Client: The target is the winged helix domain of a bacterial DprA protein: MLREFKIQKSKVKSESQKFANLSKDEMRIVRVLENESLQFDEIVRKLKIDSAKLGTILSFMEVKGLLKNSGGSYSLSN

My starting nanobody is: QVQLVESGGGLVQAGGSLRLSCAASGSPVSGSINGWYRQAPGKQRELVATILSDGETLYADSVKGRFTISRDNAKNTVYLQMNSLKPEDTAVYYCRHFGYRGGRYRFYWGQGTQVTVSS

Computed backbone of the complex, before any changes:
């Protein structure tokens, strides 16, 4: 299940390629972060998602280079 | 209360090795998600390595093959073995713990340990 950064590492990504094959929950996270940075608990409240599940998903998205965490706030990577 | 204490940083020559430790209290590292981040002066904090709930490990491209994350569940401690160090690895290194305490999962951060790699 878990993978290294293989696809993100080997080529320049377009925005559409970068977000291709996102799960439903990953897309929900992308949508709430489109125009803002949010703390972990704010994302939990906005999406009403289980916090253990959210933490796992956010960790995967960070590793894929889709998100960054700066001082406790998540934002989309560009 | 959850506390994370990083140690093992210091000054080392390029090509050298260091092992960082993150001792956690108040929340188990077993079955959690743990990571190491670093922040160089004037730069944003960046992910270095993650060890996931099932023990799988993931690394940033810049450290792959040189750094190894691991954990010792009995000591409730997470490690970062850093080999073949380069001046660009100079940064404050922070551990991050995603774990259970008080009925919920949360992210916790350590206060950081300085690593300086001289040429």

How does it sit?

Consultant: Every structure and outcome here is a computational prediction, judged at the interface rather than measured. Numbering is sequential along each chain, not by an antibody scheme.

The nanobody lies along a target helix. Its I33 in CDR1 rests on target T56 and S59, while L52 and L58 in CDR2 cover F60 and V63, respectively. In CDR3, F98, Y105 and F107 share the target patch of F40, A52 and G55. Binder R96 forms a salt bridge with E62 and a hydrogen bond to Y74, and binder R106 pairs with D41. From the framework, Y37 hydrogen-bonds to target E62, Q44 does so to K68, and L47 meets V63.

Client: What does D54I+F98G do?

Consultant: Predicted binding is weaker. Binder D54 in CDR2 has no lasting contact, but F98 covers target F40, A52 and G55. Glycine would leave that patch bare, a plausible cause, though the variant cannot be placed reliably.

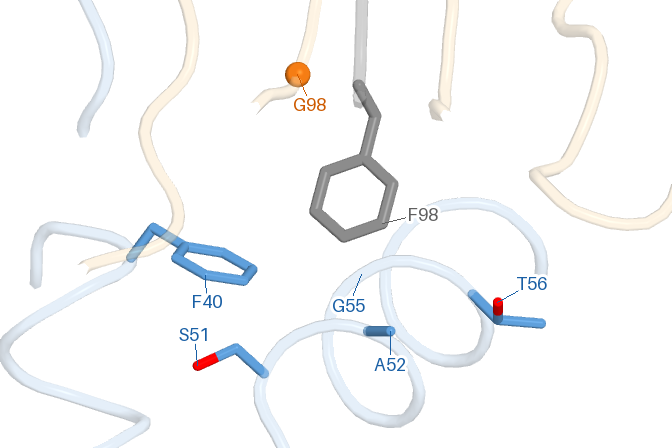
F98G beside target F40, S51, A52, G55 and T56, with the old side chain gray, the new orange and target residues blue. Only one of the repeated predictions is pictured each time, with dashes for its possible hydrogen bonds; a bond that most other predictions lack is treated as absent in the text.

Client: And L52V+D54Y+F107L?

Consultant: It ranks worse than the start. Valine shortens the binder's reach toward target F60, leucine replaces a ring lying on F40 and G55, and tyrosine enlarges a noncontacting position. The pose is uncertain, and no edit can be singled out.

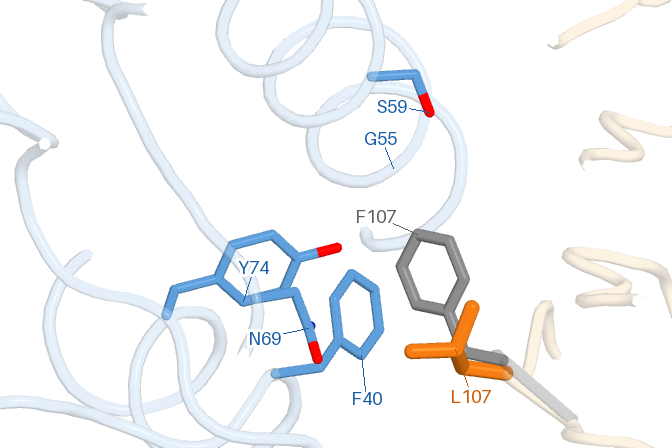
F107L overlaid on the starting pose, with target F40, G55, S59, N69 and Y74.

Client: How about F98W+R104A?

Consultant: That pair is expected to hurt. Binder R104 in CDR3 only grazes target D41. Tryptophan keeps position 98 aromatic but may be too bulky for the space by target F40 and G55, although there is no dependable pose to confirm it.

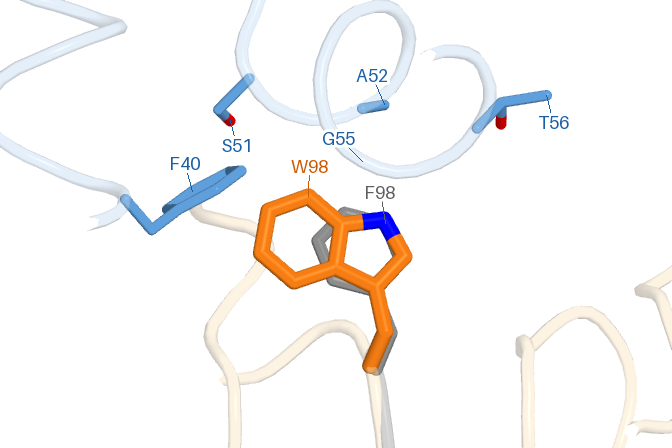
F98W overlaid on the starting pose, with target F40, S51, A52, G55 and T56.

Client: What happens with E56I+Y59R+R96N?

Consultant: It is predicted to weaken binding, and its placement is unclear. Binder E56 and Y59 in CDR2 have no stable contacts to lose, so suspicion falls on R96N. Asparagine is neutral and probably too short to reach target E62 and Y74 as arginine does.

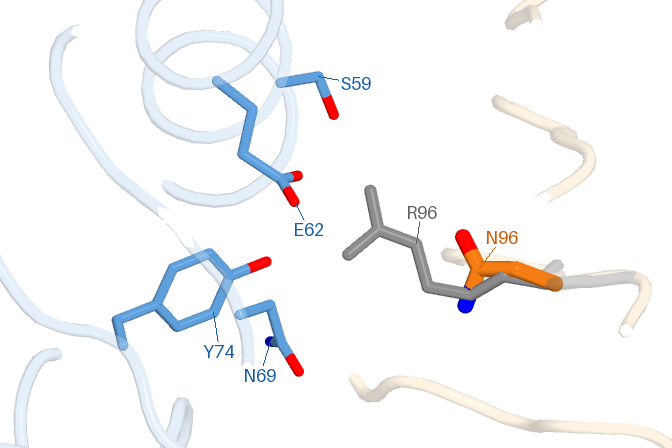
R96N overlaid on the starting pose, with target S59, E62, N69 and Y74.

Client: And Y59F+F98L?

Consultant: This variant ranks worse, with no settled pose. Binder position 59 merely loses a hydroxyl. Leucine keeps position 98 hydrophobic, but a branched chain may fit target F40 and G55 less well than a flat ring.

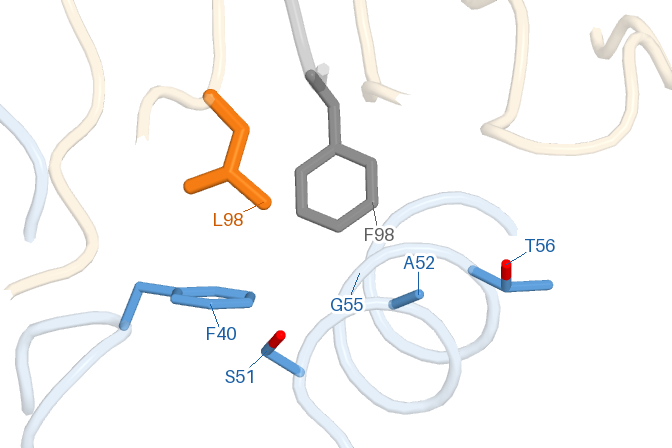
F98L with target F40, S51, A52, G55 and T56.

Client: What about F98V+R104V?

Consultant: The pair is predicted to be harmful. Valine likely covers less of the target's F40 patch than binder F98, and R104V removes a positive charge near target D41. The new contacts cannot be read with confidence.

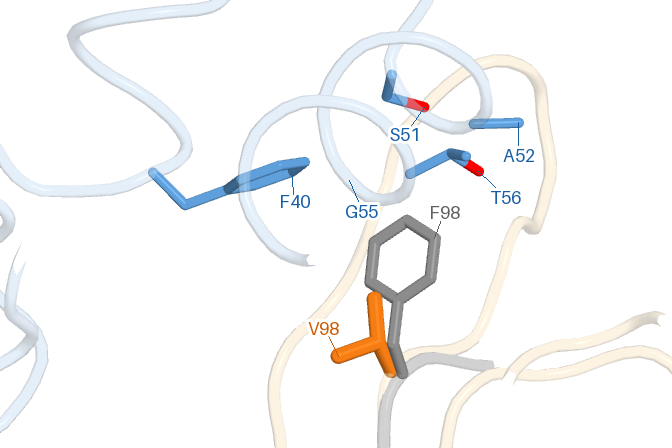
F98V overlaid on the starting pose, with target F40, S51, A52, G55 and T56.

Client: How does R106L+F107L fare?

Consultant: Predicted binding is weaker. Leucine cannot reproduce binder R106's salt bridge to target D41, and the neighboring ring on F40 and G55 goes too. Either loss could matter, and the resulting pose is unreliable.

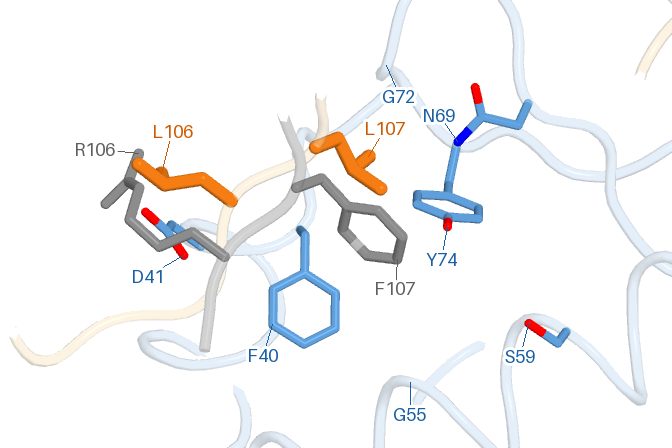
F107L and R106L with target F40, D41, G55, S59, N69, G72 and Y74.

Client: And I33F+Y59Q+F98G?

Consultant: It ranks worse, so the start remains the current lead. The binder gains bulk beside target T56 and S59, changes noncontacting Y59 and loses the F98 ring. Without a clear pose, those effects cannot be separated.

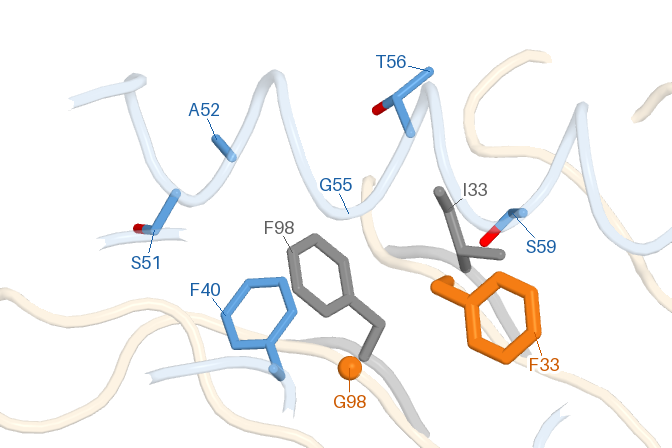
I33F and F98G overlaid on the starting pose, with target F40, S51, A52, G55, T56 and S59.

Client: What does I33F+F107D do?

Consultant: Predicted binding is far stronger, and this becomes the current lead. Where binder I33 meets target T56 and S59, F33 lies against A52, G55 and T56. Glycine has no side chain, so G55 plausibly offers a flat seat for a ring. Binder D107 gives up the packing on F40 and G55 and only brushes N69 and G72.

The pose also shifts. Binder L58 gains target S59, and Y105 gains F40 and S51, while R96 loses its E62 salt bridge and F98 leaves A52 and G55. Perhaps removing one ring from G55 makes room for another, but neither edit can take sole credit.

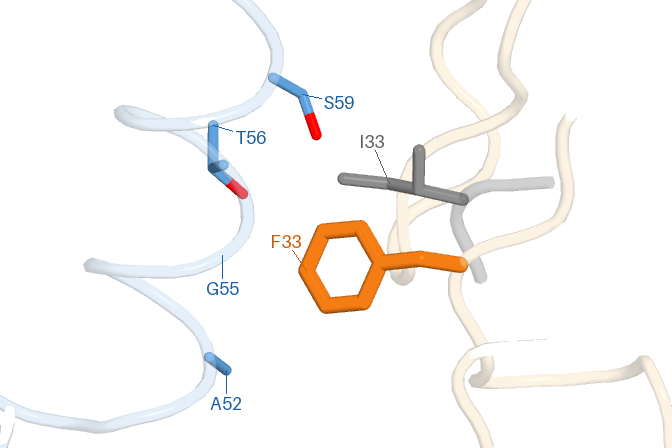
I33F with target A52, G55, T56 and S59.

Client: From that lead, what about L58F+Y59P+R96S?

Consultant: It ranks far worse and has no trustworthy pose. Binder L58 fits against target S59, F60 and V63, where a ring may crowd. Proline could distort the strand beside it, and serine probably cannot keep R96's hydrogen bond to target Y74.

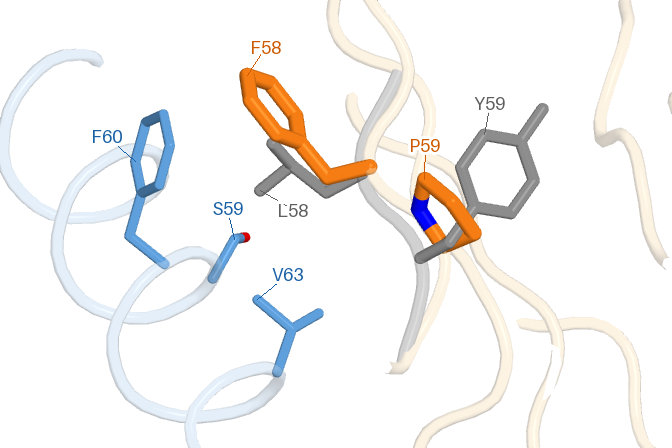
L58F and Y59P overlaid on the lead's pose, with target S59, F60 and V63.

Client: And F33W+L52S?

Consultant: These edits are expected to hurt badly. Tryptophan may overfill binder F33's seat on target A52, G55 and T56, while serine removes L52's light hydrophobic touch around T56, S59 and F60. With the placement uncertain, both are inferences.

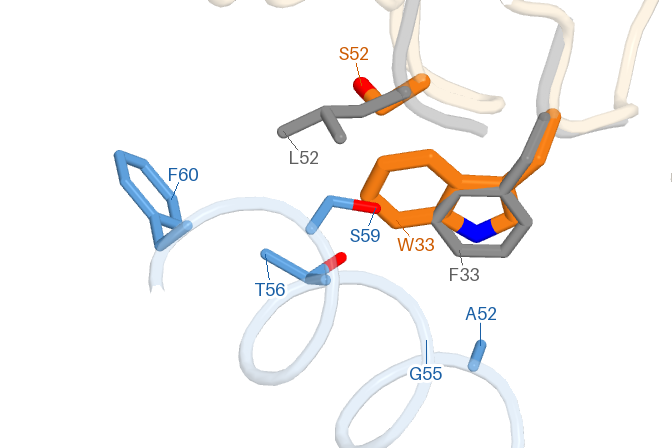
F33W and L52S overlaid on the lead's pose, with target A52, G55, T56, S59 and F60.

Client: How about Y100R+Y105W?

Consultant: It is predicted to weaken binding. In CDR3, position 100 skims target S51 either way. Binder W105 keeps tyrosine's packing on F40 and S51 and adds a hydrogen bond to S51, but loses A52. Framework W109 also gains target G71. Losing A52 or adding a charge may outweigh those gains, but the contacts don't clearly explain the result.

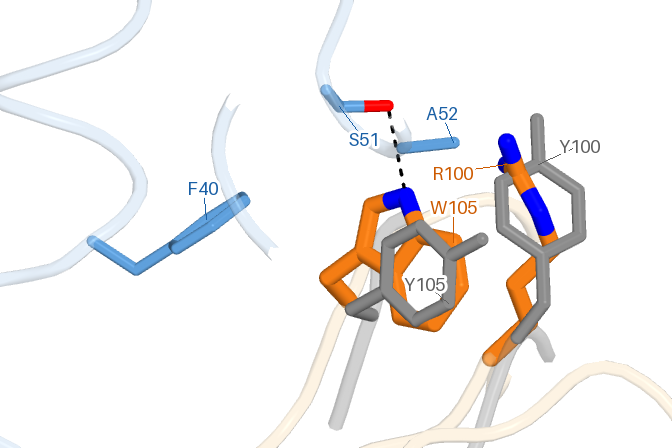
Y105W and Y100R with target F40, S51 and A52.

Client: What happens with L52Y+F98S?

Consultant: Predicted binding is much weaker, and the pose is unresolved. Small, polar serine is unlikely to replace binder F98's ring against target F40. Tyrosine may also crowd the target helix that L52 only just reaches.

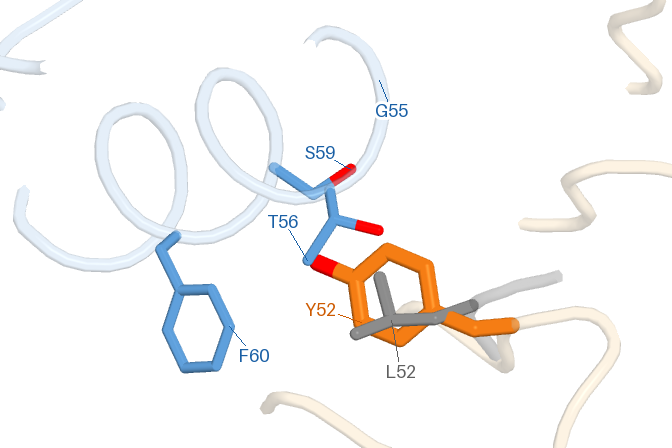
L52Y overlaid on the lead's pose, with target G55, T56, S59 and F60.

Client: And L58R+F98M?

Consultant: That variant ranks far worse. Arginine brings a charge to binder L58's largely hydrophobic site on target S59, F60 and V63, and methionine trades the ring on F40 for a flexible chain. Both are plausible costs, though no firm pose shows them.

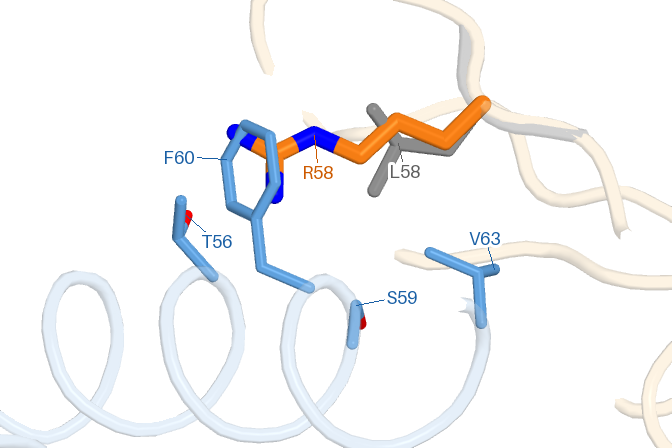
L58R overlaid on the lead's pose, with target T56, S59, F60 and V63.

Client: What about S32A+S53P+T57P?

Consultant: Together they are predicted to be helpful, and all three enter the current lead. Binder S53 grazes target A52, but none of the new residues, in CDR1 and CDR2, holds a steady contact. Elsewhere, binder Q44 regains its hydrogen bond to K68, and F33 loses A52. The prolines may stiffen CDR2 in a useful shape, but direct contacts don't account for the gain.

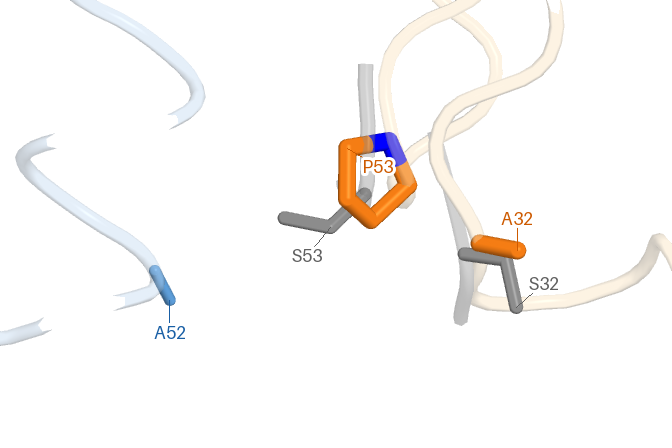
S53P and S32A with target A52.

Client: How does F33P+E56D+F98G fare?

Consultant: It is predicted to be very harmful, with no reliable placement. The binder loses the rings resting on target G55, T56 and F40, which probably matters more than shortening its E56, a residue at the fringe of target F60.

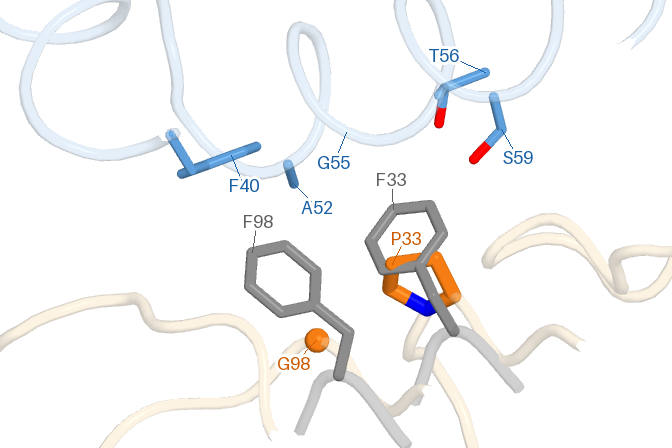
F33P and F98G with target F40, A52, G55, T56 and S59.

Client: And F33A+T50D+L58G?

Consultant: Predicted binding is far weaker. Alanine and glycine strip away binder side chains covering target G55, T56, S59, F60 and V63. In CDR2, aspartate might bury a charge where T50 lightly meets S59. The new pose is too uncertain to apportion blame.

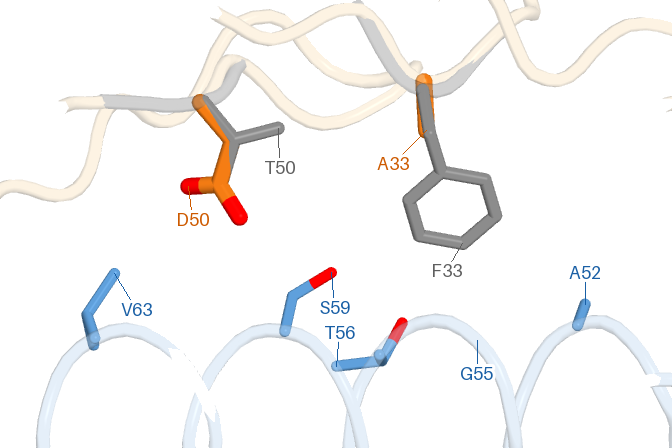
F33A and T50D overlaid on the lead's pose, with target A52, G55, T56, S59 and V63.

Client: What does Y59V+G99V+Y100F do?

Consultant: It ranks better and becomes the current lead. Binder positions 59 and 100 still only brush target V63 and S51, respectively, and 99 in CDR3 still has no stable contact. The changes lie elsewhere: framework Q44 trades its K68 hydrogen bond for one to the N78 backbone, R45 meets target S70, and E46 meets K68. Binder L52 loses its packing on F60, as does L58 on V63. This suggests an indirect benefit, with no single edit isolated.

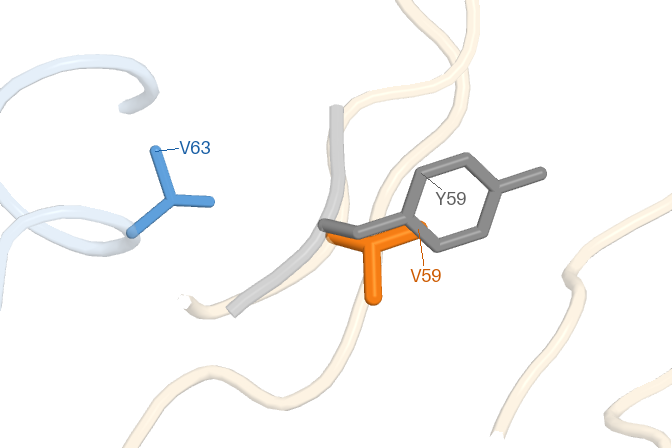
Y59V with target V63.

Client: Which design is best overall?

Consultant: The one carrying S32A+I33F+S53P+T57P+Y59V+G99V+Y100F+F107D, which has a confidently modelled interface and far stronger predicted binding than the start.

Its sequence is: QVQLVESGGGLVQAGGSLRLSCAASGSPVSGAFNGWYRQAPGKQRELVATILPDGEPLVADSVKGRFTISRDNAKNTVYLQMNSLKPEDTAVYYCRHFVFRGGRYRDYWGQGTQVTVSS

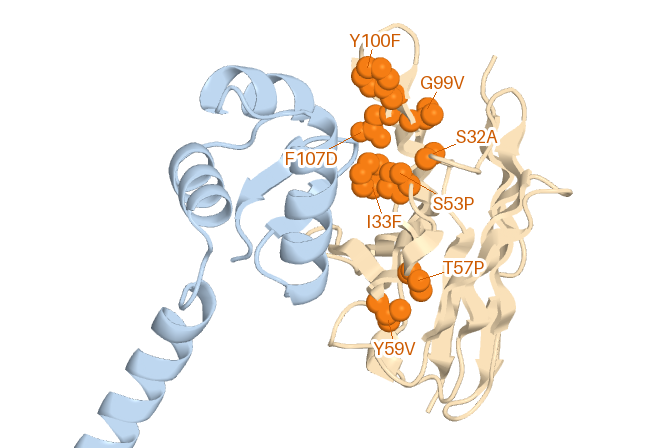
The whole final complex, with the target pale blue, the binder pale orange and side chains that differ from the start as orange spheres.

Client: So what does this target want from a binder?

Consultant: The predictions favor aromatic rings on its helical face: binder F33 on target G55 and T56, F98 on F40, and Y105 on F40, S51 and A52. Aliphatic side chains continue along the helix, with binder L58 on S59 and F60, and L47 on E62 and V63.

Around that core they favor polar partners, many from the framework. Binder Y37 hydrogen-bonds to target E62 and N69, Q44 to S75 and the L76 and N78 backbone, and R96 to Y74. Salt bridges join binder E46 to K68 and R104 to D41. Binder R45 and D61 bond backbone to backbone with N69 and V63, respectively, while W109 rests on N69 and G71.

The predictions disfavor variants that replace F98, L58 or R96, or make F33 larger or smaller, though each such edit comes with others. They do not require a ring at binder position 107, and they can reward changes at the edge of the interface, including prolines at 53 and 57, when the core side chains are kept.